The binder covers a largely hydrophobic, mostly helical surface of its target, a VanZ family protein, along with the loops at both ends of the target chain. The effect of each change on binding is assessed by computation, and the structures are likewise modelled rather than measured.

Target sequence: MTVPAWWRPLCRWQFVLLLAIYSYFGLTTASGPHIPQYNDKLMHFLGYGVAGWSITVALPGWPVWQRLLVLVAYSTGIEVIQHFLPPRTFSLGDILANIGGALLGLGSAELARRLAPNLSRTLLER

Starting binder: PIWLFAAQFHVLMFTPAAKYILPELKEELKELEEAGEKSEEVEEKIKEVEEDIKETEMVLKILKIIQIILNIIQANQ

Folding the sequences together gives this model.
């Protein structure tokens, strides 16, 4: 029982693509459709929840704290860059929402791997 | 929203993968059960394959539920 040779590259590239897309929308200065301010924190939370799953799929052999560190470093880096892109600003609230989401995503992904160990070995760990 | 698209992509990745694995496990079980020899080693392998089948079926059920939730969220956008 084996997976195709393209499966592992797909798992890694989907995370790279996710970061590219998140960087594009996080660093653009153009206004998009209006989003209420309280929904902004929800979008950060849900976005990094999905990112937690995405990095787990891409880097399943890394310890959870290393995957979290990558996401925190990425989030902080985006906020720092936004400080230099008016009208955008640095926001600790956004970083905290991102951390909360990442913890939920990483935790639920790790729980799923423990509940389905055969699929985890077959799809992620080989 | 971007997160919804990414979540949908993960379901689209893993649902076909699990659907591909399940029939191979069922065929392996059939071959083990049709073996004329029922040693302790064969019986243990049968148990392992049966557990893997149950796990894969559970994962497919969970992926279906997640897809339903994503459909509801998308319909309310």
């Amino acid at each position: 029982m084996t997976v195709p040779a393209w499966w592992r590259p797909l798992c890694r590239w989907q995370f790279v693509l996710l970061l590219a897309i998140y960087s594009y929308f996080g660093l653009t200065t153009a206004s998009g459709p209006h989003i209420p301010q309280y929904n902004d924190k929800l979008m950060h939370f849900l976005g990094y929840g999905v990112a937690g799953w995405s990095i787990t799929v891409a880097l399943p052999g890394w310890p959870v704290w290393q995957r979290l560190l990558v996401l925190v470093a990425y989030s902080t880096g985006i906020e720092v860059i936004q400080h230099f892109l008016p009208p955008r600003t640095f926001s600790l609230g956004d970083i905290l929402a991102n951390i909360g989401g990442a913890l939920l995503g990483l935790g639920s992904a790790e729980l799923a791997r423990r509940l389905a160990p055969n699929l985890s070995r077959t799809l992620l760990e080989r | 929203p971007i997160w919804l698209f990414a979540a949908q992509f993960h379901v689209l990745m893993f649902t076909p993968a699990a659907k591909y694995i399940l029939p191979e496990l069922k065929e392996e079980l059939k071959e083990l059960e049709e073996a004329g020899e029922k040693s302790e080693e064969v019986e243990e392998k049968i148990k392992e394959v049966e557990e893997d089948i149950k796990e894969t079926e559970m994962v497919l059920k969970i992926l279906k539920i997640i897809q339903i939730i994503l459909n509801i969220i998308q319909a309310n956008q």

The binder's first helix lies across the target from F25 at one end of the site to M1 at the other, while its second helix meets target residues L115 to L119. Each round makes replacements in the baseline, meaning the best design so far, and is compared with it.

In round 1, F14Y and E24D are predicted to weaken binding. Binder F14, in the first helix, sits among target W7, V57, L123 and L124, whereas binder E24 only grazes target M1. Tyrosine would bring a hydroxyl into nonpolar surroundings, a plausible cost, but the variant cannot be placed reliably on the target and the two replacements are not separated. The starting design remains the baseline.

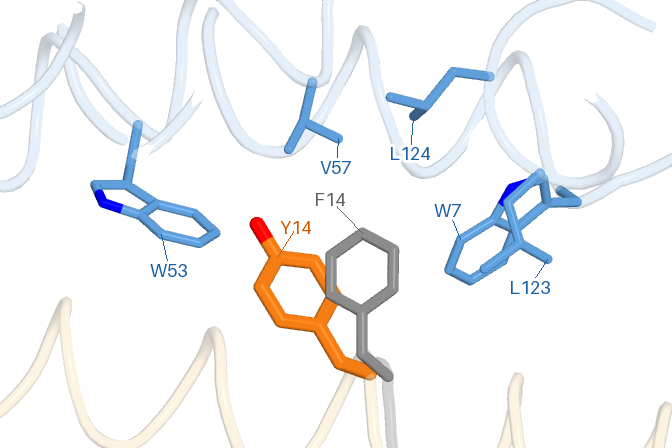
F14Y beside target W7, W53, V57, L123 and L124, with the old side chain gray, the new one orange and target residues blue. Only one of the repeated predictions is pictured each time, with dashes for its possible hydrogen bonds; the text follows the consensus of the predictions, so the two can differ.

Round 2 combines P1W with W3I, and predicted affinity decreases sharply. Binder P1 makes only glancing contact with target M43, but W3, at the start of the first helix, rests on target L46 and V50. Isoleucine probably cannot cover this patch as the broad indole does, although the added bulk at position 1 may also interfere. No dependable complex emerges, and neither replacement is kept.

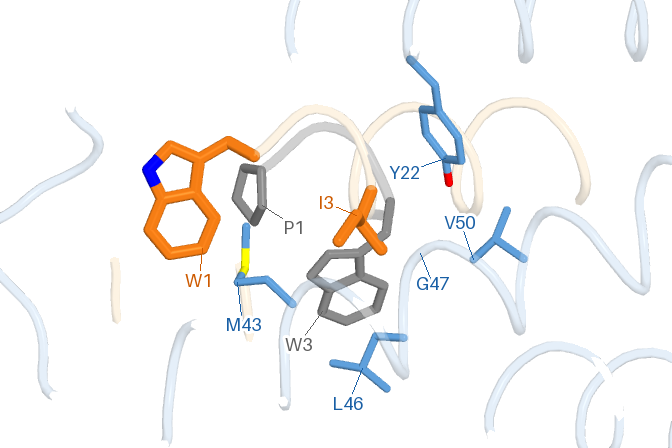
W3I and P1W with target Y22, M43, L46, G47 and V50.

W3Q and E55F, in round 3, are predicted to be strongly deleterious. Binder E55, in the second helix, lies against target A116, P117 and N118 and hydrogen-bonds to the backbone of N118 and L119. Phenylalanine cannot make those bonds, and glutamine at binder position 3 offers a polar amide to the hydrocarbon of target L46 and V50. Either could explain the loss, as the variant's placement is uncertain. Both are discarded.

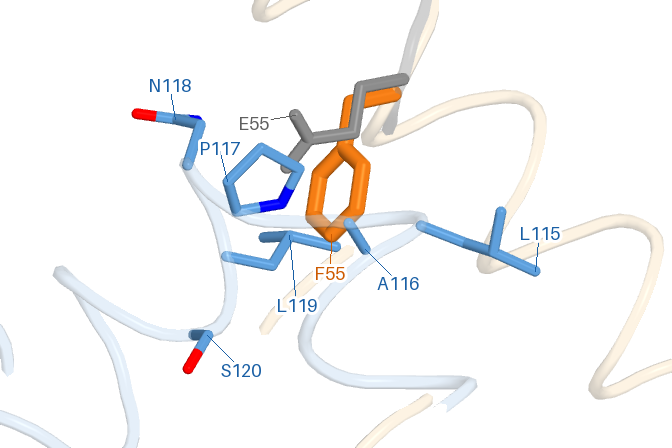
E55F, with the variant overlaid on the earlier design's pose, beside target residues L115 to S120.

With A7G and M13A in round 4, the design is much less likely to bind, by the model. Binder M13 reaches from the first helix to target W7, L10, C11 and Q14, while A7 just brushes target V50. The new contacts cannot be established, but alanine is presumably too short to fill the methionine's place, and glycine tends to destabilize helices. The baseline stands.

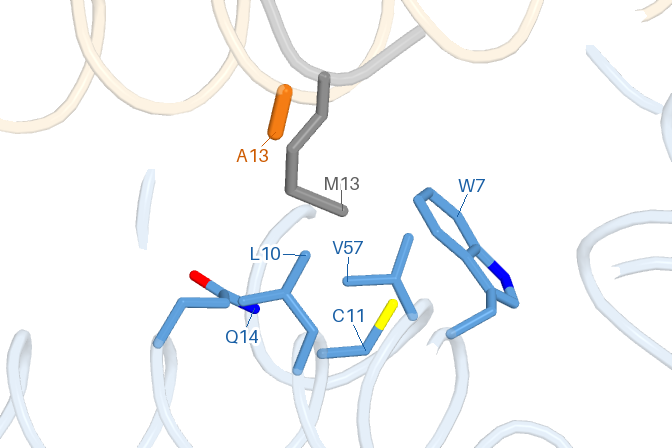
M13A with target W7, L10, C11, Q14 and V57.

Round 5 introduces Q8L and K45R, which are predicted to strengthen binding. Position 8 is in the binder's first helix and position 45 in its second, and neither touches the target consistently before or after, so contacts do not explain the gain. Leucine and arginine both suit helices and might steady the binder's own fold. Both replacements enter the baseline.

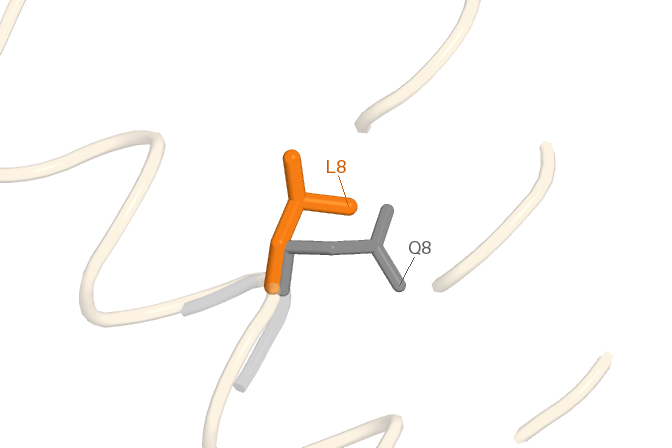
Q8L on the binder, with no target residue near enough to be drawn.

In round 6, M13I with F14Q brings a large decrease in predicted affinity. These neighbouring binder residues share target W7, with M13 extending toward target C11 and Q14, and F14 toward target V57 and L123. Isoleucine branches close to the backbone and lacks methionine's reach, while glutamine puts a polar group where an aromatic ring was. Both changes plausibly disrupt this hydrophobic cluster, though no trustworthy structure confirms it. Neither is retained.

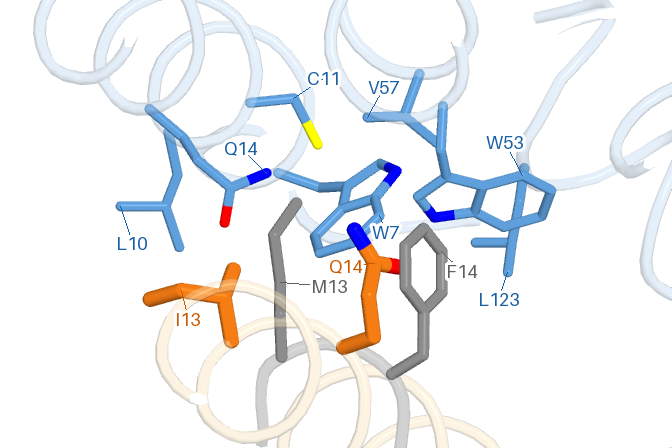
M13I and F14Q among target W7, L10, C11, Q14, W53, V57 and L123.

Round 7 pairs E24S with T56Y and is predicted to be deleterious. Serine gives up the faint contact of binder E24 with target M1. In the second helix, T56 scarcely reaches target L119, whereas the tyrosine lies against both N118 and L119. More contact thus need not make a better design, and the cause of the decline is unclear. The baseline is unchanged.

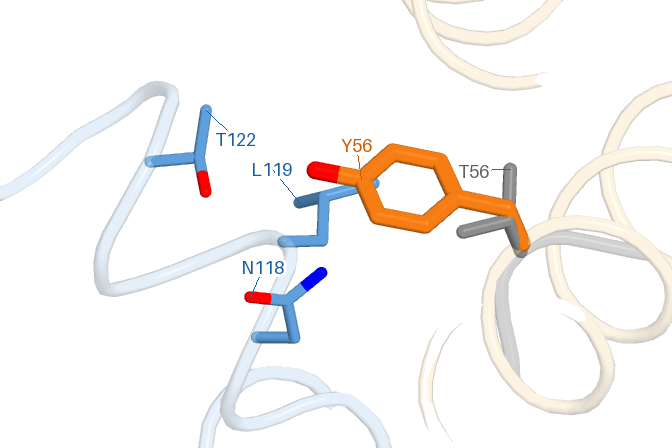
T56Y next to target N118, L119 and T122.

F14L and Y20F, in round 8, are predicted to weaken binding greatly. Binder Y20 has no persistent target partner in the baseline, so suspicion falls on position 14, although the variant has no well-defined position on the target. Leucine preserves hydrophobicity, which suggests that the site formed by target W7, V57, L123 and L124 also needs the size or flat face of a ring. The pair is dropped.

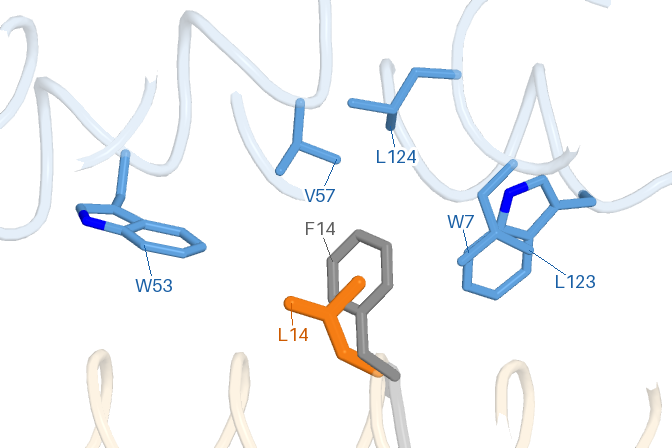
F14L with target W7, W53, V57, L123 and L124.

Round 9 makes A6M and V59M, and predicted affinity decreases. Binder A6 lightly touches target L18 and V50, and methionine there settles against L18 alone. In the second helix, M59 keeps the valine's contact with target L119 and adds A116. These contacts do not account for the loss, although confining long, flexible side chains may cost more than their packing returns. Neither is carried forward.

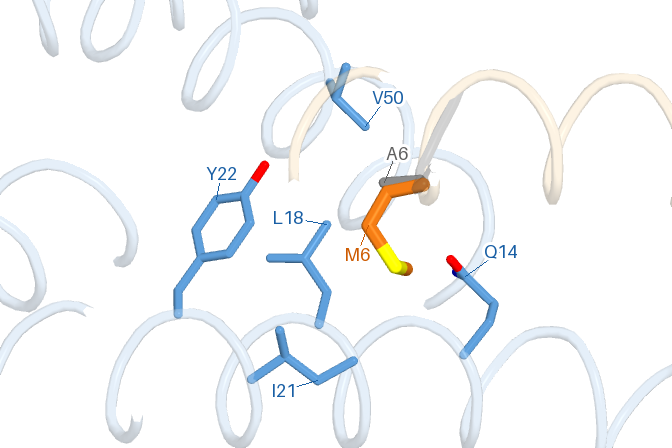
A6M near target Q14, L18, I21, Y22 and V50.

In round 10, P1A and F14I leave the design far less likely to bind, by the model. Binder P1 has only its marginal contact with target M43 to lose, while F14 has its whole seat between target W7, V57, L123 and L124. The variant's binding mode is unresolved, but a branched aliphatic residue again looks a poor substitute for the ring. The round 5 design remains the baseline.

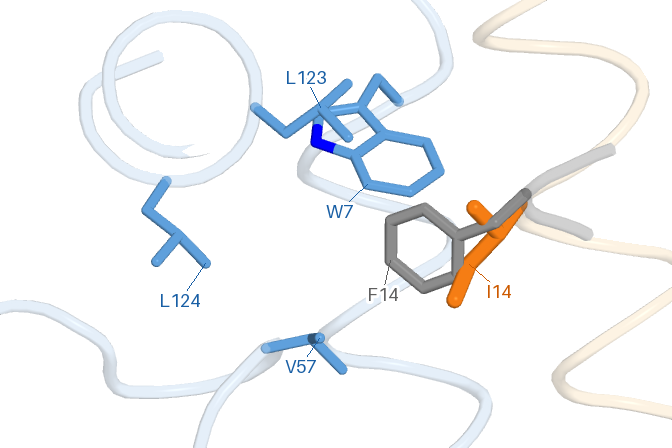
F14I beside target W7, V57, L123 and L124.

P16A and D52S, in round 11, are predicted to be beneficial. Binder P16 has no lasting target contact, and alanine there just reaches target W6. In the second helix, D52 lies against target N118, whereas serine only skims N118 and M1. Elsewhere, binder F9 gains contact with target L10, and binder Y20 with target P4. Removing a proline may let the first helix settle more closely, and removing a charge beside target N118 may also help, but their shares cannot be separated. Both join the baseline.

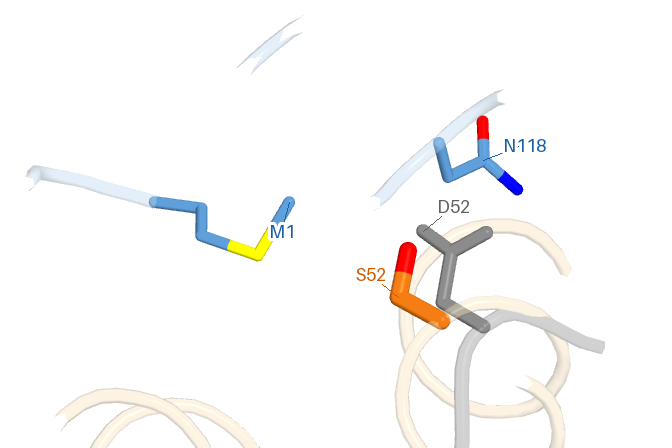
D52S with target M1 and N118.

Round 12 brings I21T and E24Y, which together lower predicted affinity. Late in the first helix, binder I21 bridges target M1 and L123, and the smaller, more polar threonine retains only M1. Binder E24 hydrogen-bonds to target T2 in this baseline, while tyrosine finds no stable partner. Weaker hydrophobic packing is a likely cause, though the lost bond is not excluded by this round. Both are set aside.

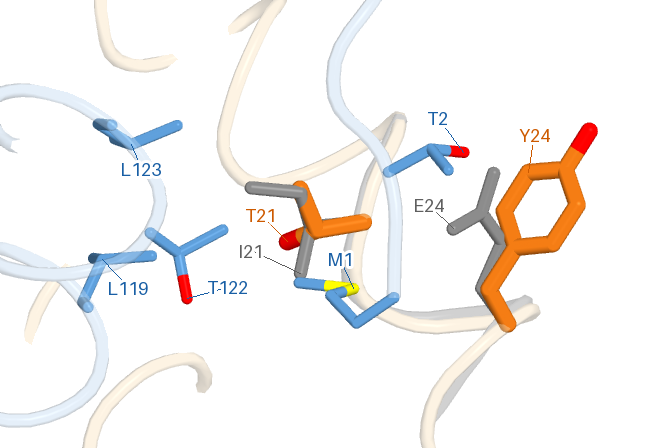
I21T and E24Y with target M1, T2, L119, T122 and L123.

In round 13, F9L and A16Q are predicted to be neutral. Leucine loses the contacts of binder F9 with target L10 and Q14, and glutamine loses the slight contact of binder A16 with target W6. These interactions appear dispensable, unless the two replacements offset each other in some other way. The baseline keeps F9 and A16.

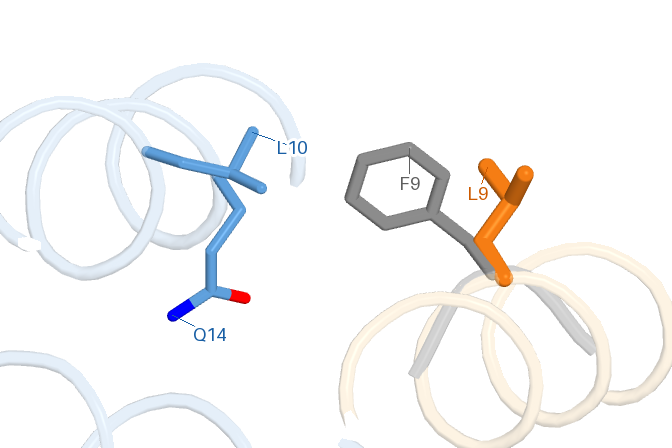
F9L beside target L10 and Q14.

M13V and L25I follow in round 14, and predicted affinity falls steeply. Valine at binder position 13 still touches target W7 but no longer reaches L10, C11 or Q14, while isoleucine at position 25 preserves the contact with target M1. Binder F9 also loses target L10, and a new hydrogen bond from binder S52 to target N118 does not compensate. The pattern points to methionine's length, consistent with the earlier alanine and isoleucine variants. Neither replacement is adopted.

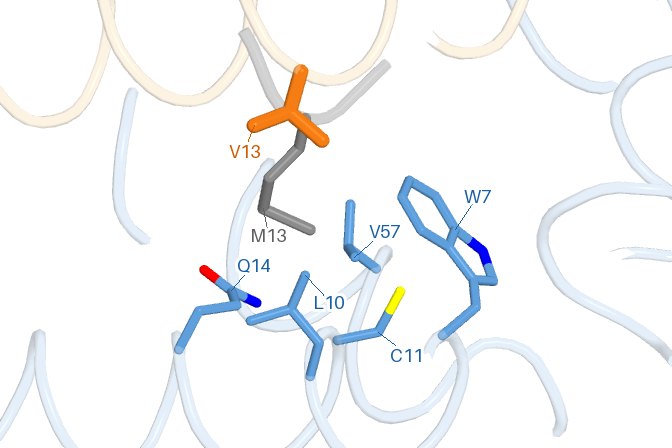
M13V with target W7, L10, C11, Q14 and V57.

With E24G and E51A in round 15, predicted affinity is essentially unchanged. Glycine removes the hydrogen bond from binder E24 to target T2, and position 51, in the second helix, grazes target N118 with either side chain. The bond to T2 therefore seems to be worth little, which suggests that F14Y, T56Y and I21T matter more than their accompanying E24 replacements in earlier rounds. The baseline is retained.

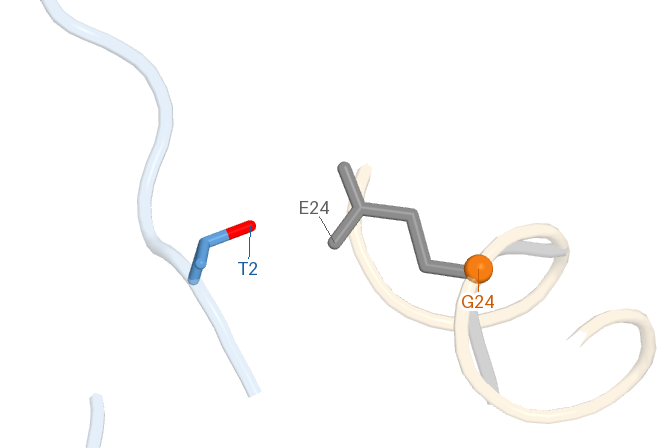
E24G next to target T2.

Round 16 combines I2P and H10N, which are predicted to strengthen binding markedly. Proline keeps the contacts of binder I2 with target Y22 and F25 but gives up target I21. Binder H10 hydrogen-bonds to target Q14 and lies against S54; asparagine keeps the bond to Q14 and, in place of S54, both touches and hydrogen-bonds to target W53. Nearby, binder W3, F5 and A6 gain contacts with target G47, I21 and L18, respectively. Asparagine's compact amide can donate and accept hydrogen bonds at once, and proline is well tolerated in a helix's first turn, so together they may seat the helix more snugly. Neither is tested alone, and both are kept.

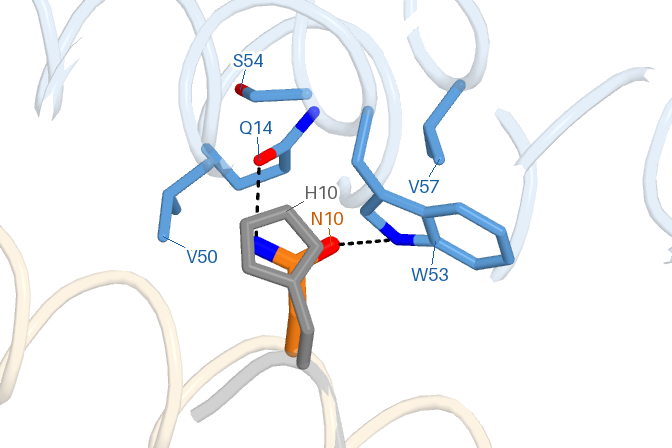
H10N among target Q14, V50, W53, S54 and V57.

The round 16 design is the best overall, carrying I2P, Q8L, H10N, P16A, K45R and D52S. Its predicted affinity is far above that of the starting binder, and its interface is modelled with confidence.

Final binder: PPWLFAALFNVLMFTAAAKYILPELKEELKELEEAGEKSEEVEERIKEVEESIKETEMVLKILKIIQIILNIIQANQ

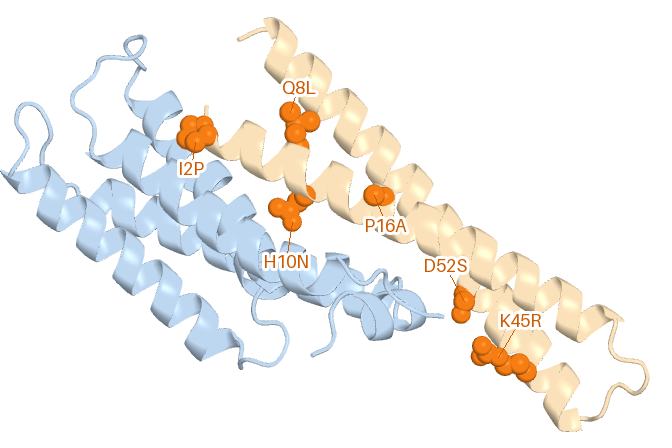
The whole final complex, with the target pale blue, the binder pale orange and side chains that differ from the start as orange spheres.

The predictions favor a binder whose first helix presents a closely fitted hydrophobic face. At its centre are a long, unbranched methionine at position 13, reaching target W7, L10, C11 and Q14, and a phenylalanine at position 14, against target W7, W53, V57, L123 and L124. Flanking them are a broad aromatic at position 3, over target L46 and V50, and a hydrophobic residue at position 21, between target M1 and L123. A compact amide at position 10, bonding to target Q14 and W53, is favored together with proline at position 2, as is alanine at 16 together with serine at 52. On the second helix, the favored design keeps glutamate at position 55 to bond with the backbone of target N118 and L119. Binder positions 9, 24 and 51 appear more forgiving.

Because all replacements come in pairs, these assignments remain inferences. With that caution, the predictions argue against short or branched residues at binder position 13, aliphatic or polar residues and even tyrosine at 14, and loss of W3 or E55. They also disfavor adding bulk at positions 6, 56 and 59, where extra contact accompanies weaker predicted binding.